# Fitting a minibinder to a phosphodiester glycosidase domain

A histidine sits among tyrosines on a loop of the target, a phosphodiester glycosidase domain-containing protein from Budviciaceae, and a helical binder of 71 residues lies against it. Every verdict on binding here comes from a computed assessment of a computed structure, and nothing is measured.

Target sequence: MGLQHKWVQGLSVVFLLAVAHSARASVEPVMSTYMPNLTIETIRMYWLKDDGTPYKTINSLLDTQGKTRQIHMAINGGIYSKSYQPEGLYIEQGKVLSKLNRQEGTGNFFIRPGGVFSVRNGNARIDTLDKFRLTPMPDFAVQSGPILINQGVVNNKFSHSSESRKIRHGVGITNKGQVVFLLSNQAMSFYDFTQYARDRLKITDLLYLDGTISTMYTPESPVYYQHYPYVTMITVEAK

Starting binder: MFKKEYLKMLKELEKEGDKKAEKLFIKQFKSFMKELKSPKGKKLTPKKKKINLNLFLANFKQPIEWLRRQK

Computed backbone of the complex, before any changes:
Amino acid sequence: MGLQHKWVQGLSVVFLLAVAHSARASVEPVMSTYMPNLTIETIRMYWLKDDGTPYKTINSLLDTQGKTRQIHMAINGGIYSKSYQPEGLYIEQGKVLSKLNRQEGTGNFFIRPGGVFSVRNGNARIDTLDKFRLTPMPDFAVQSGPILINQGVVNNKFSHSSESRKIRHGVGITNKGQVVFLLSNQAMSFYDFTQYARDRLKITDLLYLDGTISTMYTPESPVYYQHYPYVTMITVEAK
Amino acid sequence: MFKKEYLKMLKELEKEGDKKAEKLFIKQFKSFMKELKSPKGKKLTPKKKKINLNLFLANFKQPIEWLRRQK
Repeated sequence: MGLQHKWVQGLSVVFLLAVAHSARASVEPVMSTYMPNLTIETIRMYWLKDDGTPYKTINSLLDTQGKTRQIHMAINGGIYSKSYQPEGLYIEQGKVLSKLNRQEGTGNFFIRPGGVFSVRNGNARIDTLDKFRLTPMPDFAVQSGPILINQGVVNNKFSHSSESRKIRHGVGITNKGQVVFLLSNQAMSFYDFTQYARDRLKITDLLYLDGTISTMYTPESPVYYQHYPYVTMITVEAK
Repeated sequence: MFKKEYLKMLKELEKEGDKKAEKLFIKQFKSFMKELKSPKGKKLTPKKKKINLNLFLANFKQPIEWLRRQK
């Protein structure tokens, strides 16, 4: 209760900035993004420590892998089961630790088409389940869903329906082949999230990662609180 | 103001009648505010603090709604 009043003092700083304001009308960014530079950065994924126990949190990952790796961004890696396992395919360092899931079910993971985000030799791909191939074996991969944009074509399942608004989290590839990690800064429908990705970021392939819990770590935005453990996590690190 | 957002969530949880979620929210919100007062949290602009509040509130509410749909 008393701690909340300290943050009211921070709003006084915002008021001072508003005086210089006209070109910067106080529209908050609707989306946080990270676009790795794959010439100097690498994408990795994590689930289990060497002893077989899970990392569970971004801070646990930072406290271990972050001691020897320069982690530039971390985000949860996708949808997981009630038993805290990857819901589908998960590949780490060329090893399949959870197999591809083609089953039917309820929830976002099972909205078709489903997809796989994978990285091999510094190249990233988003493939539908139909097009994904294990050969050549990816260095890292995670299955999630739905695919919201496939080769420039928007998933039409969200065009006209009333949709819940949630914090949205995904990974995309732009028309120039660049990887973009996305986290909405406010609740959005799938439709609005997809339109922003397509129109503002020029994303041609978009895979949804998680709508239940999401955050994005960077050194400038540390993880402030994590209500529940993650299962898998995706990082961008210095090479 | 974060007091307004805090009270709004409490009112929503009270209206839903979920006393367990209400108690959990109070505990978790206190921990979240403590983190915002930490050295890392003090470096945040007011805009970034509001973004983190929105994420905190959503990450609290969305799993509860998901669990209700599952059971």

At the start, the binder's helix 2 lies along target Tyr224, Tyr225 and His227. Helix 4 meets the same aromatic loop and also reaches target Ile167, Thr212 and Ile213. Each round alters the incumbent, the best design so far. Residues belong to the binder unless marked as the target's.

## The aromatic loop and its surroundings

Problem 1. Loop residue Thr45 has no lasting contact with the target. Does serine in place of Thr45 leave predicted affinity intact?

Solution. Yes, predicted affinity is about the same, and the starting design remains the incumbent. Serine keeps the hydroxyl, drops a methyl group and likewise finds no partner, so the methyl seems dispensable.

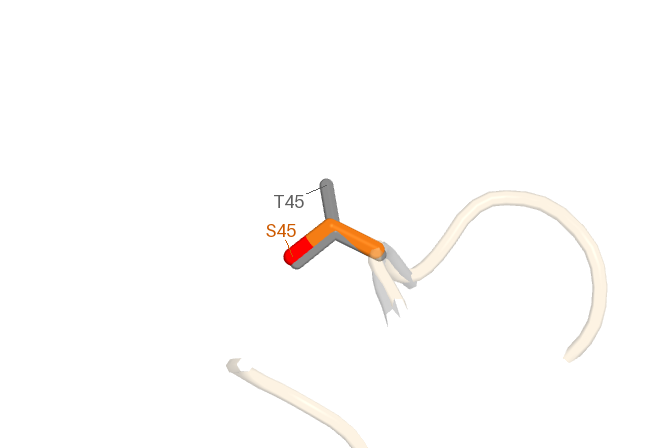
Serine (orange) in place of Thr45 (gray), with no target residue near enough to draw in the blue used elsewhere. Dashes in these pictures mark polar contacts in a single prediction; the text goes by what most predictions agree on, which may be fewer bonds.

Problem 2. Loop residue Leu44 rests on target Tyr224. Asn59, in helix 4, touches target Ile213 and His227 and hydrogen-bonds to the backbone of target Ser214. Do phenylalanine in place of Leu44 and lysine in place of Asn59 improve predicted recognition?

Solution. No, predicted recognition worsens greatly, and the variant has no reliable bound arrangement. A long, charged lysine probably cannot reproduce the short amide's backbone bond, though the bulkier phenylalanine may share the blame.

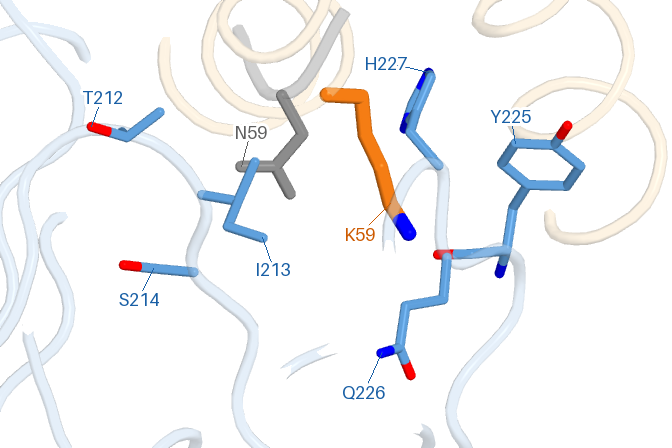
Lysine in place of Asn59, overlaid on the incumbent's pose near target Ile213, Ser214 and His227.

Problem 3. Lys37, in helix 2, has no regular partner on the target. Would the binder be expected to bind better or worse with glutamate in place of Lys37?

Solution. Neither: predicted binding is similar, and the incumbent stays. Glutamate also makes no lasting contact, which suggests that charge matters little here.

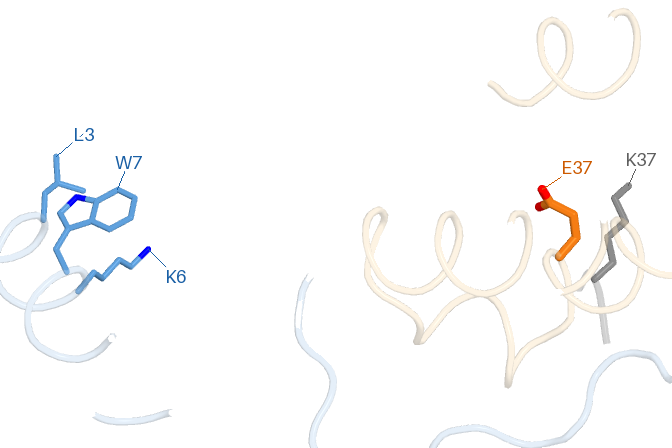
Glutamate in place of Lys37, with target Leu3, Lys6 and Trp7.

Problem 4. Phe29, in helix 2, makes no steady contact with the target, while Phe56, in helix 4, lies against target Tyr225 and His227. Explain briefly how methionine in place of Phe29 and valine in place of Phe56 change modelled binding.

Solution. They severely erode modelled binding, leaving the binder's placement uncertain. Valine is probably too short to cover the target's rings, and it suits a helix less well. Losing Phe29 could also disturb the binder's own fold.

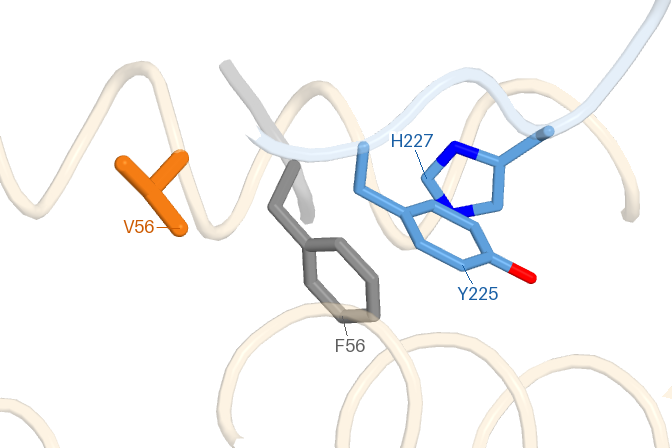
Valine in place of Phe56, overlaid on the incumbent's pose beside target Tyr225 and His227.

Problem 5. Phe56 and Asn59 both touch target His227, and Asn59 bonds to the backbone of target Ser214. Where does a variant with methionine in place of Phe56 and leucine in place of Asn59 land relative to the incumbent?

Solution. Far below it in the predictions, with no trustworthy pose. Leucine is roughly asparagine's size but its side chain cannot hydrogen-bond, and methionine is hydrophobic but lacks a flat ring. Either loss could account for the fall.

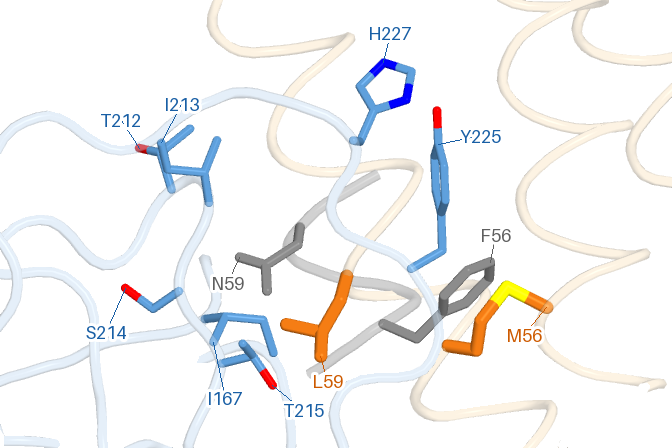
Leucine in place of Asn59 and methionine in place of Phe56, near target Ile213, Ser214, Tyr225 and His227.

Problem 6. Leu44 meets target Tyr224, and Ile51, in helix 4, meets target Asn185. Do valine in place of Leu44 and tyrosine in place of Ile51 leave predicted affinity intact?

Solution. No, predicted affinity drops steeply, and no dependable complex emerges. Valine may fall short of the target's ring, or tyrosine may crowd the space that isoleucine fills.

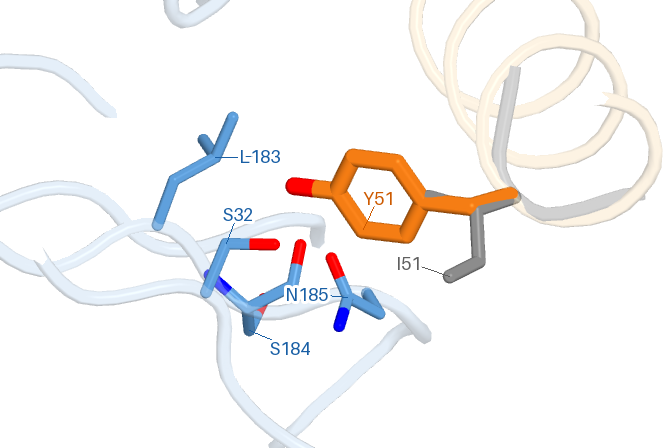
Tyrosine in place of Ile51, overlaid on the incumbent's pose near target Ser32, Leu183, Ser184 and Asn185.

Problem 7. Phe60, in helix 4, leans on target His227. Does methionine in place of Phe60 confer improved recognition in the model?

Solution. No, modelled recognition becomes much worse, and the binder cannot be placed with confidence. Because this replacement comes alone, the loss belongs to position 60. A flexible hydrophobic chain apparently cannot stand in for a rigid aromatic face against the histidine.

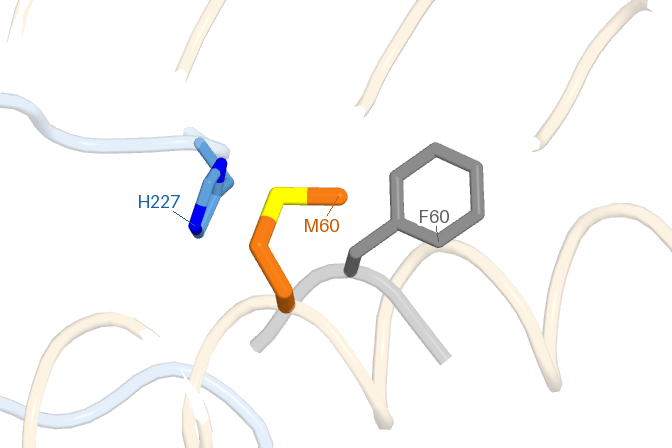
Methionine in place of Phe60, beside target His227.

Problem 8. Phe56 covers target Tyr225 and His227, while Asn59 reaches the backbone of target Ser214. Is binding expected to be better or worse with alanine in place of Phe56 and serine in place of Asn59?

Solution. Far worse, by prediction, and without a settled pose. Alanine gives up the aromatic surface, and serine, although polar, may be too short for the backbone bond. Neither position is tested alone, so their shares of the loss are unknown.

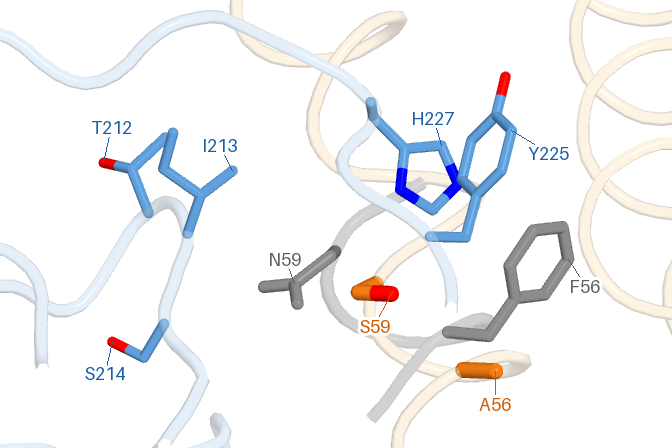
Serine in place of Asn59 and alanine in place of Phe56, overlaid on the incumbent's pose near target Ser214, Tyr225 and His227.

Problem 9. Lys37 sits in helix 2 without steadily engaging the target. Explain how proline in place of Lys37 changes predicted binding.

Solution. It sharply erodes predicted binding, and no reliable pose remains. Since glutamate is tolerated here, the likely cause lies in the backbone: proline lacks the amide hydrogen a helix uses and may distort helix 2.

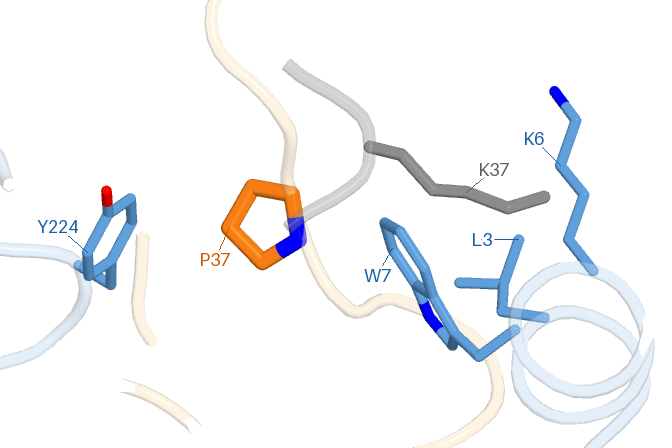
Proline in place of Lys37, overlaid on the incumbent's pose with target Leu3, Lys6, Trp7 and Tyr224.

## The target backbone at Ile167 and Thr212

Problem 10. In helix 4, Lys48 grazes target Glu220 and Ser221. Gln62 touches target Lys166 and Thr212 and hydrogen-bonds to the target backbone at Ile167, Gly211 and Thr212. Where does a variant with glutamine in place of Lys48 and glutamate in place of Gln62 land against the incumbent?

Solution. Below it in predicted binding, with its placement unresolved. Glutamate has glutamine's shape but cannot donate side-chain hydrogen bonds to backbone carbonyls, a plausible cost. Removing the positive charge near target Glu220 may also matter.

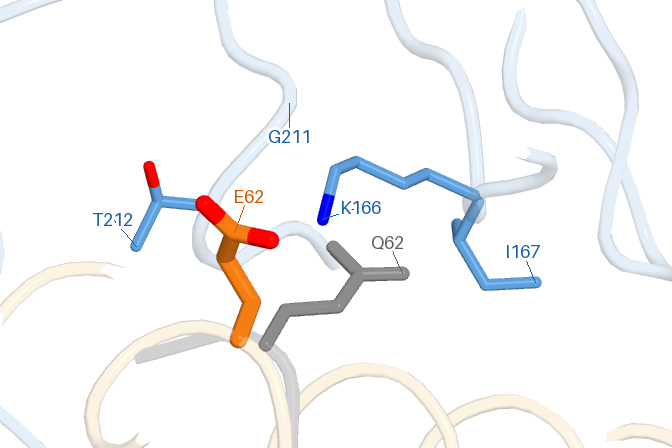
Glutamate in place of Gln62, overlaid on the incumbent's pose among target Lys166, Ile167, Gly211 and Thr212.

## Helix 2 and target Tyr225

Problem 11. Gln28 touches target Tyr225 and His227, hydrogen-bonding to the latter, and Glu35 lies against target Tyr224. Do histidine in place of Gln28 and leucine in place of Glu35 leave predicted affinity unchanged?

Solution. No, predicted affinity actually increases, and this variant displaces the starting design as incumbent. His28 touches the same rings and hydrogen-bonds to target Tyr225, while Leu35 only brushes target Val223 and Tyr224. The gain may come from adding a polar ring among aromatic neighbours, from removing a charge beside a nonpolar surface, or from both.

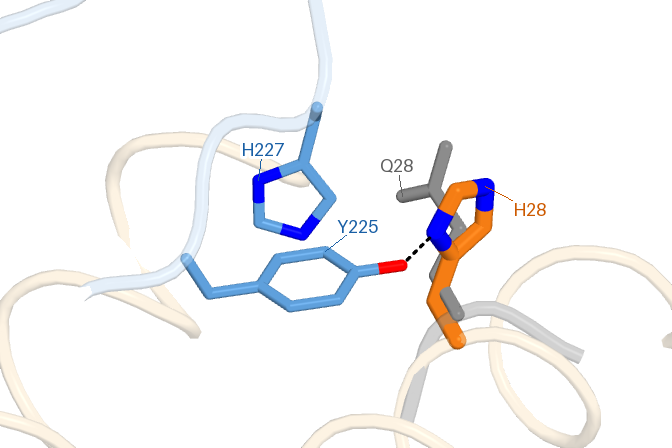
Histidine in place of Gln28, beside target Tyr225 and His227.

Problem 12. Ser31 touches target Tyr225, and in the new incumbent Gln70, in helix 4, touches and hydrogen-bonds to target Lys82. Do valine in place of Ser31 and aspartate in place of Gln70 improve computed recognition?

Solution. No, computed recognition is essentially unaffected, and neither replacement is kept. Val31 still meets target Tyr225, and Asp70 forms a salt bridge with target Lys82. Meanwhile Phe32 loses contact with target Tyr225 and Lys47 with target Pro29, perhaps cancelling any benefit.

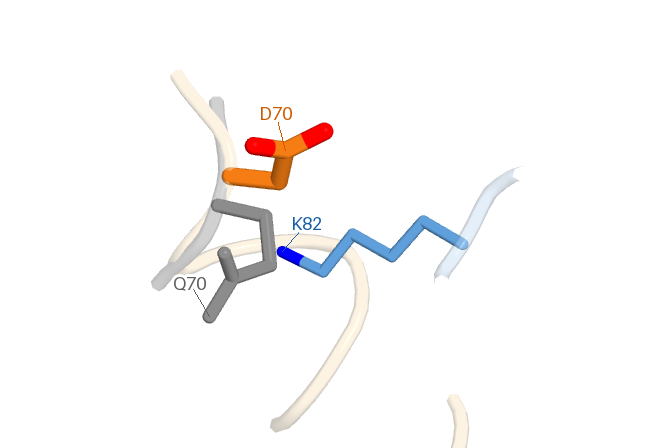
Aspartate in place of Gln70 beside target Lys82, with the old binder overlaid on the new pose.

Problem 13. Ser31 rests on target Tyr225, while Pro46, early in helix 4, has no lasting target contact. Would modelled binding be better or worse with glutamate in place of Ser31 and alanine in place of Pro46?

Solution. Better in the model, and both replacements carry forward. Glu31 lies against target Tyr225 and hydrogen-bonds to it, and Ala46 finds no partner. Phe56 gains a backbone hydrogen bond with target His227, while Lys47 leaves target Pro29. Glutamate's longer reach may supply the gain, but alanine could also help by changing how helix 4 begins.

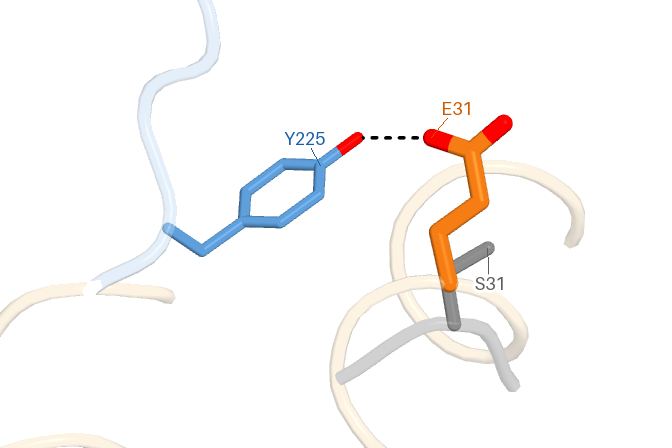
Glutamate in place of Ser31, beside target Tyr225.

## The edges near target Pro29 and Val223

Problem 14. Lys47, in helix 4, now hydrogen-bonds to the backbone of target Val27. Explain briefly how glutamine in place of Lys47 changes predicted binding.

Solution. It boosts predicted binding, and Gln47 joins the incumbent. The new side chain rests on target Pro29 instead of making that bond. A shorter, neutral residue may sit more comfortably by the nonpolar proline ring, though the contacts alone do not clearly explain the gain.

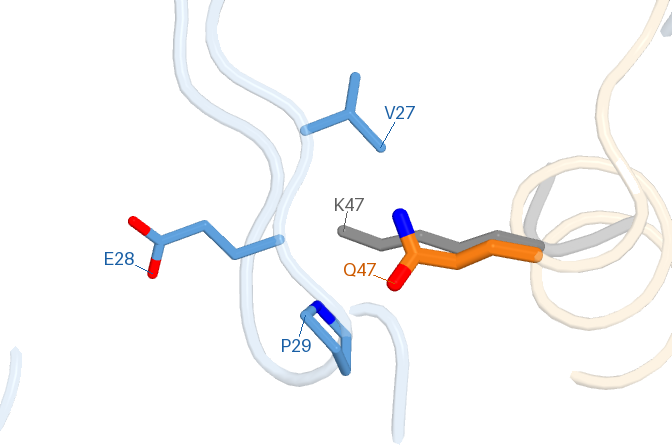
Glutamine in place of Lys47, near target Val27, Glu28 and Pro29.

Problem 15. Leu36, in helix 2, now only skims target Val223. Where does a variant with phenylalanine in place of Leu36 land relative to the incumbent?

Solution. Below it in the predictions, so leucine stays. Phe36 makes no steady contact, and its neighbours rearrange. Leu35 and Leu44 settle on target Tyr224, with Leu44 leaving target Val223. His28 switches its hydrogen bond from target His227 to target Tyr225, and Glu31 loses its bond to that tyrosine. The added bulk seems to disturb the seating of helix 2.

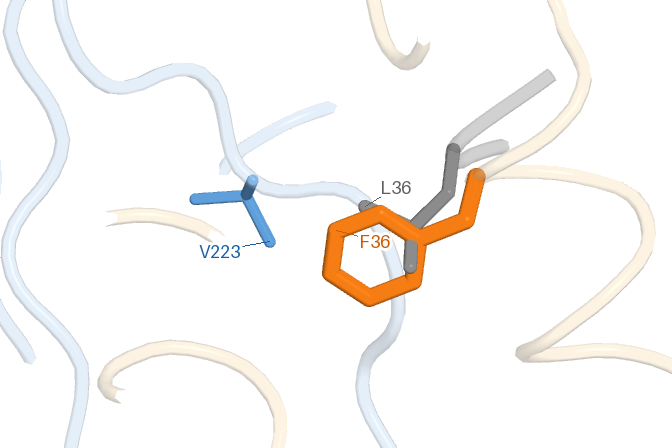
Phenylalanine in place of Leu36, near target Val223.

## Along helix 4

Problem 16. Pro63 lies within helix 4, against target Thr212, Ile213 and Tyr228. Does phenylalanine in place of Pro63 leave predicted affinity as it is?

Solution. No, predicted affinity rises, and Phe63 is kept. It contacts target Ile213, His227 and Tyr228. Trp66 now reaches target Thr212 and Tyr228, and Ile51 reaches target Pro29, although Phe60 loses a backbone hydrogen bond with target Tyr228. The large ring probably fills this aromatic and hydrophobic patch better, and removing proline may also relax the helix.

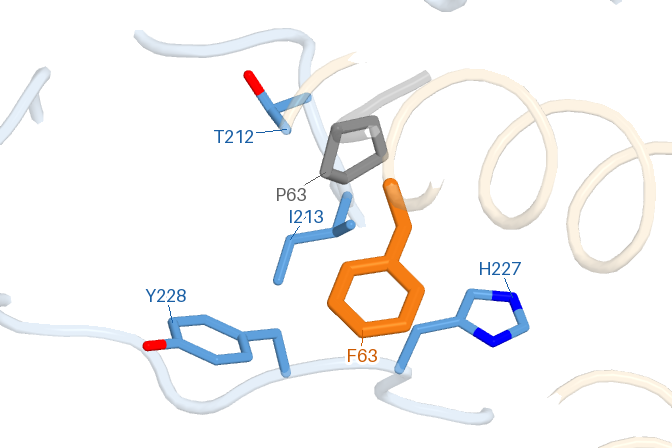
Phenylalanine in place of Pro63, among target Thr212, Ile213, His227 and Tyr228.

Problem 17. Thr45 still has no regular target partner, and Gln47 rests on target Pro29. Do valine in place of Thr45 and tyrosine in place of Gln47 improve predicted recognition?

Solution. No, predicted recognition worsens greatly. Neither new residue holds a contact, and the binder shifts. His28 and the Phe60 backbone lose their hydrogen bonds with target His227, as does Glu31 with target Tyr225. Tyrosine may be too bulky here, or the loop may need the hydroxyl that threonine and serine share.

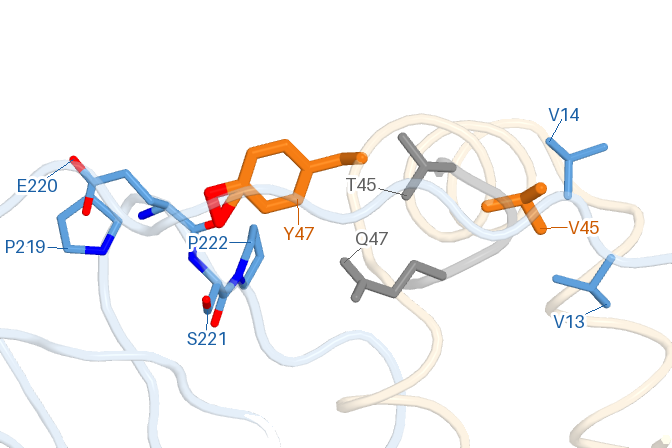
Tyrosine in place of Gln47 and valine in place of Thr45, with the old binder overlaid on the new pose near target Val13, Val14, Glu220 and Pro222.

Problem 18. His28 touches target Tyr225 and His227 and hydrogen-bonds to the latter, while Ile51 meets target Pro29 and Asn185. Would predicted binding be better or worse with methionine in place of His28 and glutamine in place of Ile51?

Solution. Worse, by prediction, and the incumbent stands. Met28 touches both rings but makes no hydrogen bond. Gln51 hydrogen-bonds to target Ser32 and Asn185 but no longer covers target Pro29. The new polar bonds apparently fail to repay the lost histidine bond, the lost nonpolar contact, or both.

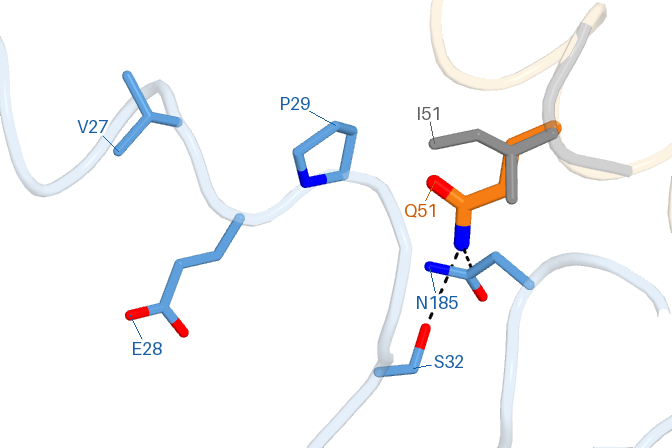
Glutamine in place of Ile51, near target Pro29, Ser32 and Asn185.

## The interface as a whole

The best design is the incumbent from round 16, which is predicted to bind far better than the start and has a confidently modelled interface. Its new residues are His28, Glu31, Leu35, Ala46, Gln47 and Phe63.

Final binder: MFKKEYLKMLKELEKEGDKKAEKLFIKHFKEFMKLLKSPKGKKLTAQKKKINLNLFLANFKQFIEWLRRQK

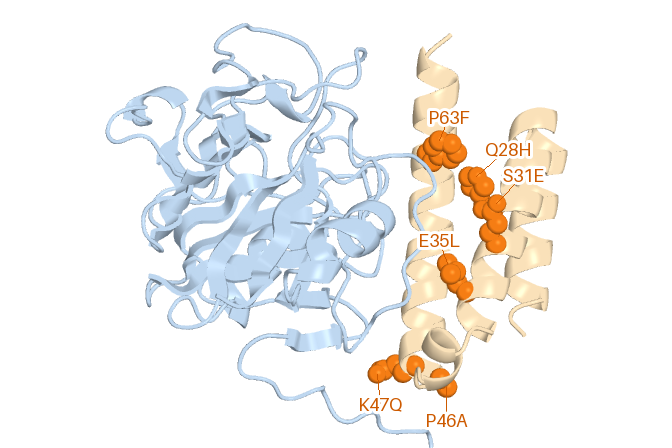
The final complex, with the target pale blue, the binder pale orange and side chains that differ from the start as orange spheres.

The predictions favor rings against the target's aromatic loop. Phe56, Phe60 and Phe63 gather around target His227, Phe32 meets target Tyr225, and Trp66 meets target Tyr228. The evidence is most direct at positions 60 and 63, each changed alone. Beside these rings, the favored design has hydrogen-bonding side chains, His28 and Glu31.

Toward the target's backbone, the predictions favor keeping neutral amides: Asn59 for target Ser214, and Gln62 for target Ile167 and Thr212, although both are tested only in paired replacements. Leu55 and Ala58 on target Ile167, and the salt bridge from Glu65 to target Lys166, persist untested.

At the edges, the predictions favor side chains of moderate size, namely Leu36, Leu44, Gln47 and Ile51, and every variant with an aromatic ring at one of these positions fares worse. They also advise against proline at position 37, against giving up the central rings or amides, and against assuming that a new salt bridge or hydrogen bond makes a better design.